Client: The target is a RICIN domain-containing protein from Archangium violaceum, with this sequence: MKRSILSLLGALPLYLLAPSLAEARVIQNSSSTDFCIGVDQASTDEHARLKQFRCDGKPNQQWSAKRVKQNALNFINKKSELCMGVEDARTDAGAPIRQYECDGSENQKWMFAACPSGARCMMNKKSELCVATERPGHDAALIQAPCNAGPVWTGH

The starting minibinder is: MIYVILPDGTVVELPPEEEFAIEYISYKILAEYLGVDPDDDDLYEKYELEYERDENGNLIVRVRPR

Predicted starting complex, target first:
């Protein structure tokens, strides 16, 4: 058992205790598996638009899921360390999704919710709308939309 | 696989992709088990999670009172 490895003086397999189980992963479009969520131009700037891109595994396409209050999630970009959020905390369909300084704002709170497609959707806790794309394909911008209209997203 | 073990020993099995947000889903499962609001931050104050990998690579999440 991995605990017995700890009894070997502590230096060794702390990495087996999974205190970092929330490692950054790509968030892949399950309906079109070539695409992953990333930041426009791999920007580290606040307000940069989120888009889907052909998956390349680079840090701008890697996200950590961090549990926050109200059992919600922040999705934090590995490259920028900024949080996924809905522009201006809008609650209407079509609102852009961008990255922002992680400040606990409601527009940055997400959940995985069952959606009509039978899979889990990335739902904004404030708007109750889900992550979707403006169009199919590479470089398509992310928006929020009714959860029956958008793709399913899976962390890999 | 992922196995979430609740305080009474009940085991909830999850697919591996749930590991991405394992803390989130584990507390959601706990809330359903206790019949309380998952948004209740008291759950996080009252329960902790212990993580372990078994010899087959399965993730074991034990939910324990603090």
């Amino acid at each position: 058992m991995k605990r017995s490895i700890l009894s070997l003086l502590g230096a060794l397999p702390l990495y087996l205790l999974a205190p970092s189980l929330a490692e950054a992963r790509v968030i892949q479009n399950s309906s079109s598996t070539d695409f992953c969520i990333g930041v426009d131009q791999a920007s580290t700037d606040e307000h940069a638009r989120l888009k889907q891109f052909r998956c390349d595994g680079k840090p701008n396409q890697q996200w950590s899921a961090k549990r926050v209050k109200q059992n919600a999630l922040n999705f934090i970009n590995k490259k920028s360390e900024l949080c996924m959020g809905v522009e201006d905390a809008r609650t209407d369909a079509g609102a852009p999704i961008r990255q922002y300084e992680c400040d606990g704002s409601e527009n940055q709170k997400w959940m995985f919710a069952a959606c009509p497609s039978g899979a889990r959707c990335m739902m904004n806790k404030k708007s109750e709308l889900c992550v979707a794309t403006e169009r199919p394909g590479h470089d398509a911008a992310l928006i929020q939309a009714p959860c029956n209209a958008g793709p399913v997203w899976t962390g890999h | 696989m992922i196995y979430v073990i609740l305080p009474d020993g009940t085991v909830v099995e999850l697919p591996p992709e749930e590991e991405f947000a394992i803390e989130y889903i584990s507390y959601k499962i706990l809330a359903e088990y206790l019949g309380v609001d998952p948004d209740d931050d008291d759950l996080y104050e009252k329960y902790e999670l212990e993580y372990e990998r078994d010899e087959n690579g399965n993730l074991i999440v034990r939910v324990r009172p603090r």

Consultant: Every structure and outcome here is computed, so the verdicts reflect predicted interface scores rather than measured affinities.

Client: What does D41N do to the binder?

Consultant: It is far inferior by the score. D41, in helix 3, rests against target K69 and hydrogen-bonds to the backbone of Q70; with asparagine, the complex cannot be modelled reliably. The two side chains are similar in shape, so the negative charge beside that lysine probably matters.

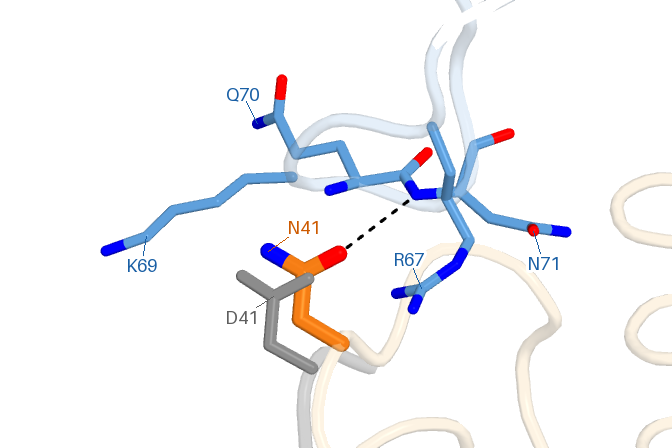
D41N near target K69 and Q70, with the old side chain gray, the new one orange and target residues blue. Each close-up shows one of several predicted models, with close polar atoms joined by dashes; the text goes by what most predictions agree on, which may be fewer bonds.

Client: What about E17V/E52K?

Consultant: By the score, this variant is far inferior. E17, in helix 1, lies against target T154, while E52, in strand 3, only grazes R3. Shortening one and reversing the other's charge leaves the binder's placement uncertain, and either mutation could be responsible.

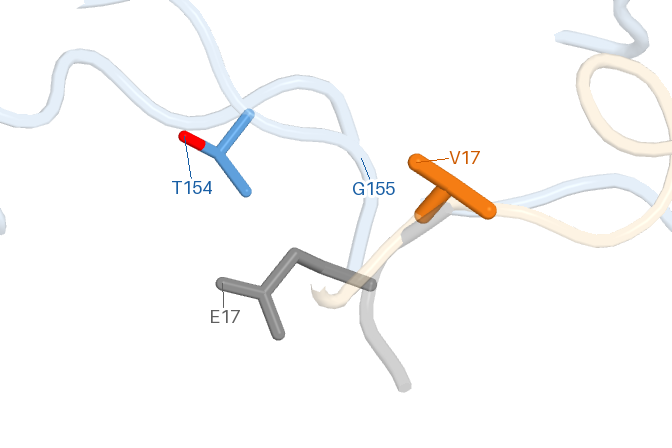
E17V with target T154 and G155.

Client: How does Y27R/E48R fare?

Consultant: It also scores as far inferior, and no dependable binding mode emerges. Y27, in helix 2, leans on target R67, whereas E48, in strand 3, has no lasting contact. Replacing a ring with a positive charge beside an arginine could cause repulsion, though the pair does not isolate that effect.

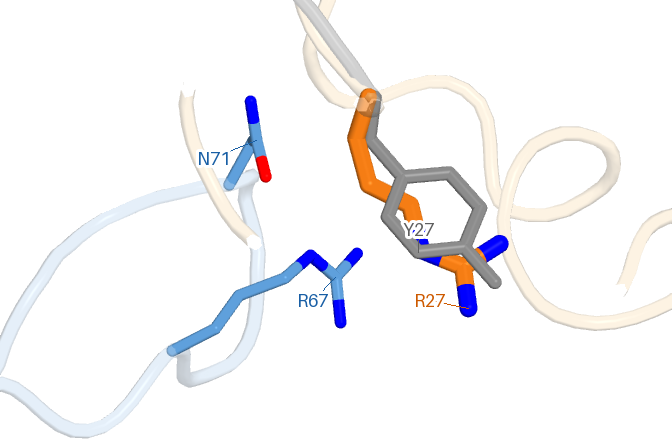
Y27R with target R67 and N71.

Client: And Y24H/Y44W?

Consultant: The score rates it inferior. In helix 2, histidine keeps the tyrosine's contacts with target N71, L73, M111 and F112, including a hydrogen bond to F112's backbone. In helix 3, W44 still meets R67. Binder E23 gains a salt bridge to R67 and K28 a hydrogen bond to F112's backbone, while A21 loses target L73. These contacts do not clearly explain the decline.

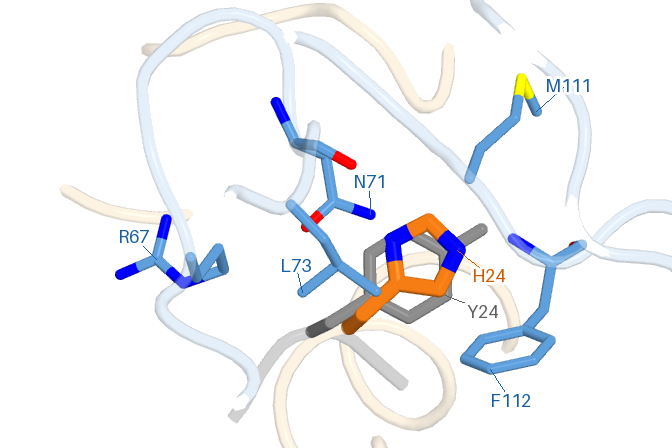
Y24H with target N71, L73, M111 and F112.

Client: What happens with E18Y?

Consultant: The result is far inferior by the score. E18, in helix 1, forms a salt bridge with target R120. A bulky, neutral tyrosine cannot supply that charge pairing, which may be why the model finds no trustworthy arrangement.

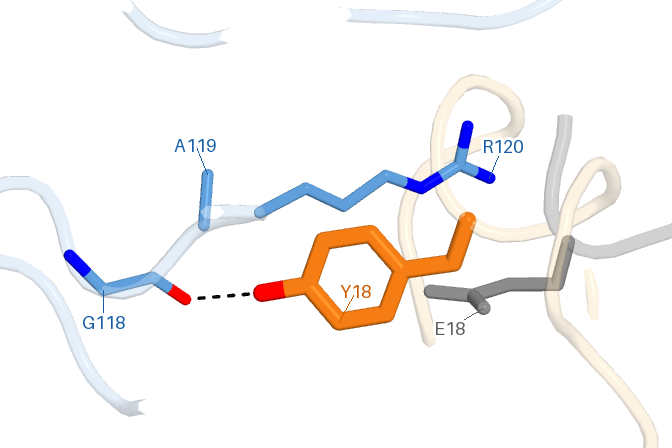
E18Y with target G118, A119 and R120.

Client: How about Y51L?

Consultant: That one is inferior by the score. Y51, in strand 3, covers target A18 and L21, but leucine holds neither. The binder shifts, and its L59 also loses L21. Hydrophobicity alone seems insufficient here without the ring's reach.

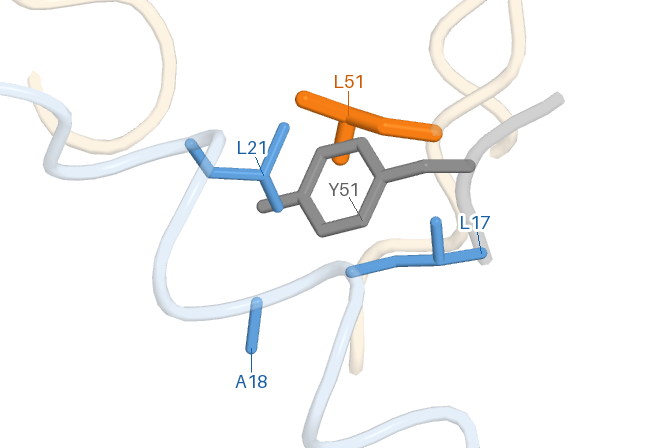
Y51L with target L17, A18 and L21.

Client: What comes of E23F/Y44E?

Consultant: It ranks as far inferior, with the docking unresolved. E23, in helix 2, and Y44 both originally touch target R67. Acids and aromatic rings can each suit arginine, but apparently they cannot simply trade places.

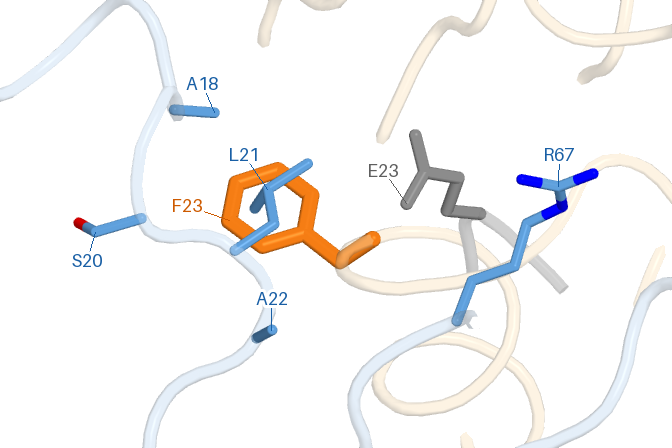
E23F with target L21, A22 and R67.

Client: What does D41Y give?

Consultant: A far inferior score. The aspartate's contacts with target K69 and Q70 give way to an uncertain complex. Both a similar-sized amide and a large ring fare badly here, consistent with a need for the acid.

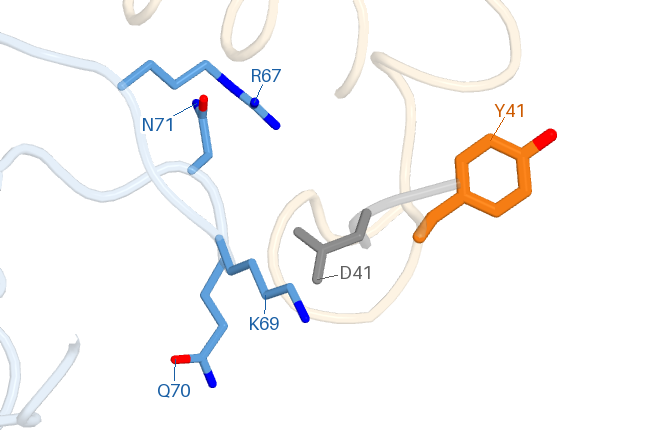
D41Y with target K69, Q70 and N71.

Client: And Y44M?

Consultant: By the score it is far inferior, and the binder has no convincing position. Methionine lacks the flat face that tyrosine offers target R67. Since tryptophan keeps that contact in the earlier variant, an aromatic ring may be what this site needs.

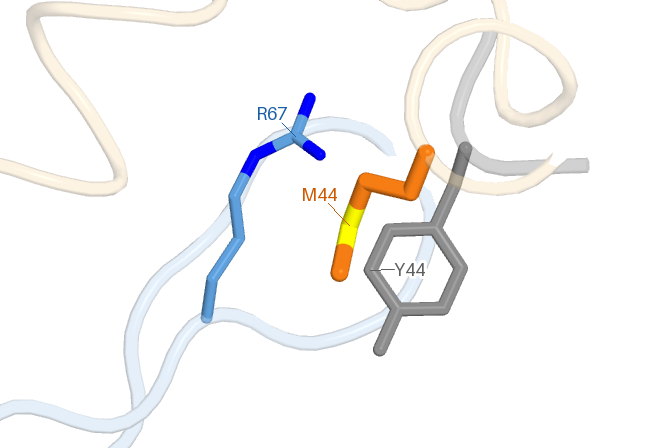
Y44M with target R67.

Client: How does E18D/E19N compare?

Consultant: It is inferior by the score. In helix 1, D18 preserves the salt bridge to target R120, but N19 gives up the one to R25 and only brushes R25 and L21. Binder I25 gains target F112, while F20 loses F112, Y27 loses R67, and Y24 loses its backbone hydrogen bond to N71. The missing charge is a plausible cause, though the shortened acid could contribute.

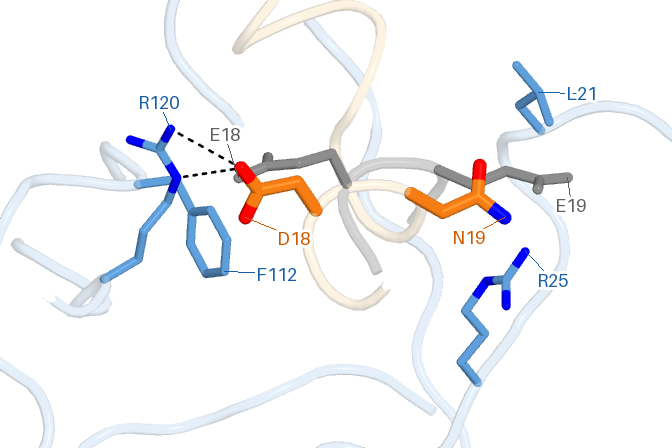
E18D/E19N with target R25 and R120.

Client: What about E19V/E23Y?

Consultant: The score marks it as far inferior, without a reliable model of the complex. It removes two acids, one paired with target R25 and one lying against R67. Weaker charge complementarity is a reasonable inference, but their shares cannot be separated.

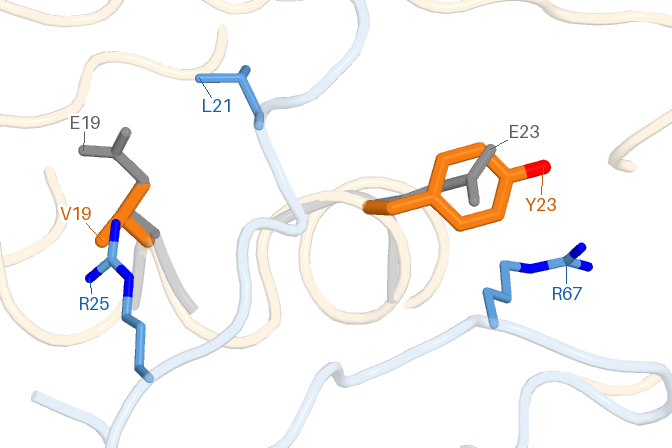
E19V/E23Y with target R25 and R67.

Client: And F20D/P38Y?

Consultant: This variant comes out far inferior, its placement unsettled. F20, in helix 1, nestles among target R25, I27, W63, S64, A65, F75, F112 and G155, whereas loop residue P38 only skims Q70 and N71. Putting a charge in that largely hydrophobic pocket is probably costly, although P38Y may add to the damage.

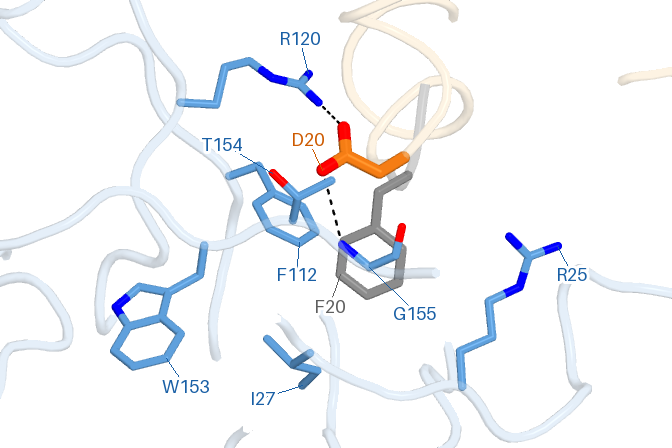
F20D with target R25, I27, F112 and G155.

Client: What does Y33H/E48K do?

Consultant: It is superior by the score and replaces the starting sequence as the working design. Neither position 33, in helix 2, nor position 48 touches the target consistently, before or after. The contacts therefore do not explain the gain, and neither mutation can take sole credit.

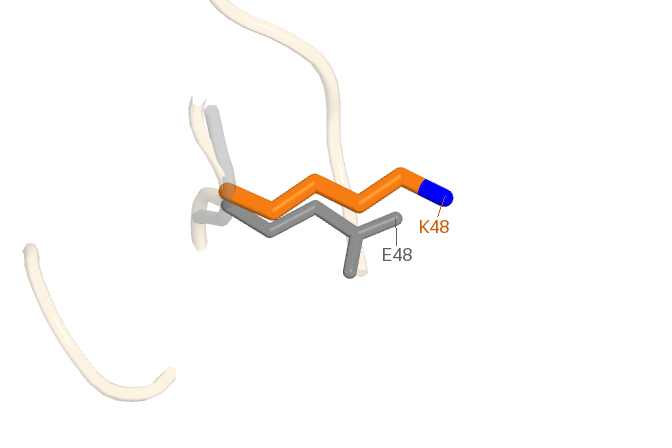
E48K, with no target residue close enough to draw.

Client: What if F20I is added?

Consultant: Against the working design, that is far inferior by the score. F20 fills the pocket around target I27, F75 and F112; with isoleucine, the predicted fit becomes unreliable. A smaller, branched hydrophobe probably cannot fill the space as the ring does, so F20 stays.

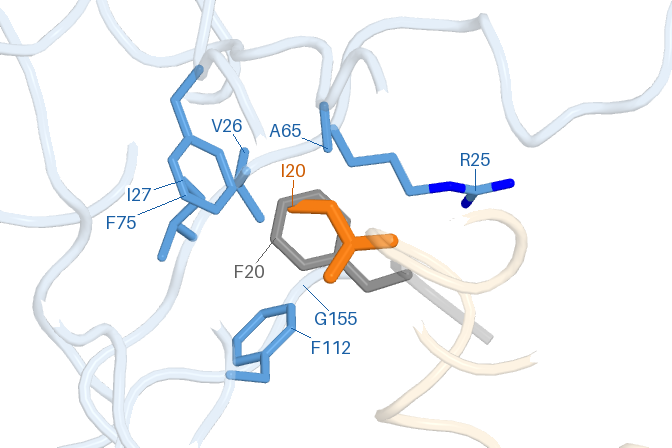
F20I with target I27, A65, F75 and F112.

Client: How does I25F fare?

Consultant: The score finds it superior, so it joins the working design. I25, in helix 2, has no persistent contact, but phenylalanine reaches target F112 and R120, and binder Y24 picks up A72. The larger ring plausibly bridges a gap, offering a surface suited to both an aromatic neighbour and arginine.

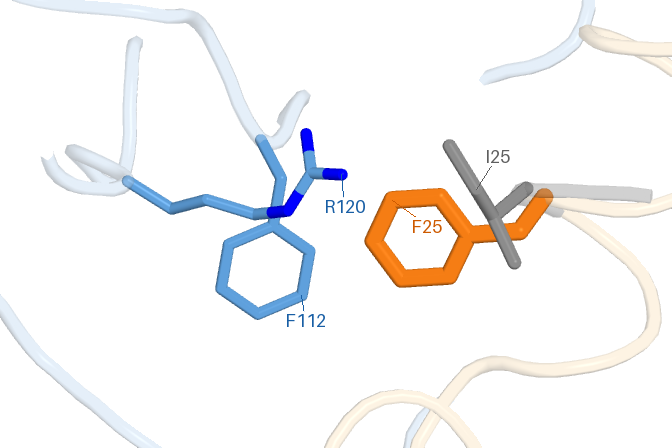
I25F with target F112 and R120.

Client: And Y24F?

Consultant: It is superior by the score and is carried forward. Removing the hydroxyl ends the hydrogen bond to target F112's backbone, while the residue's own backbone bond to N71 survives. The ring still lies against N71, L73 and F112, and exchanges A72 for M111. Binder E17 also reaches R120. This mostly nonpolar patch seems to value the ring more than the hydroxyl.

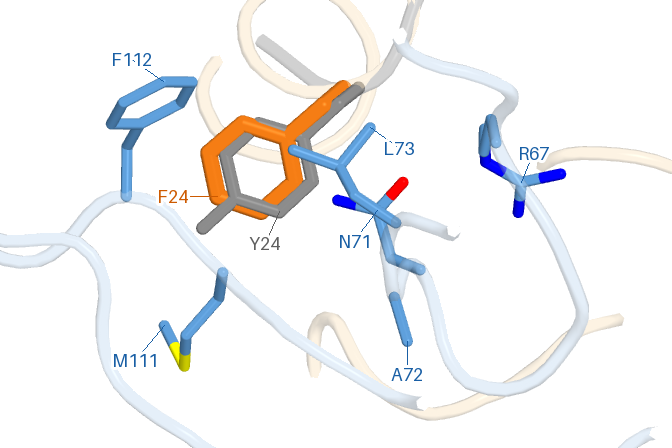
Y24F with target N71, L73, M111 and F112.

Client: Which design is best overall?

Consultant: The one carrying Y24F/I25F/Y33H/E48K, which is far superior to the start by the score and has a confidently predicted interface. Its sequence is: MIYVILPDGTVVELPPEEEFAIEFFSYKILAEHLGVDPDDDDLYEKYKLEYERDENGNLIVRVRPR

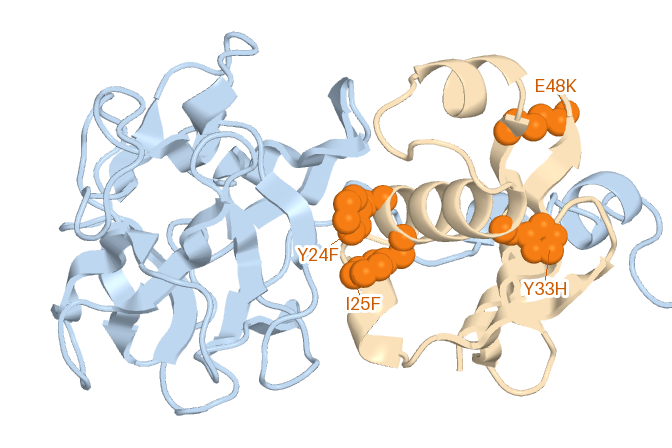
The final complex, with the target pale blue, the binder pale orange and side chains that differ from the start as orange spheres.

Client: What does this target want from a binder?

Consultant: The predictions favor an aromatic core: F20 in the pocket lined by target I27, F75 and F112, F24 against L73 and M111, and F25 against F112 and R120. Further out, they favor Y44 beside target R67 and Y51 on L21. Binder Y27 and E23 also flank R67, though they are changed only in paired mutations.

Around that core, the predictions favor acids facing the target's basic residues: D41 by K69, E19 with R25, and D39, never varied, with K125. Target R120 pairs with E18 at the start and E17 in the final design, so both are worth keeping. They disfavor removing these acids or replacing the rings at 20, 44 and 51 with nonaromatic side chains, even hydrophobic ones.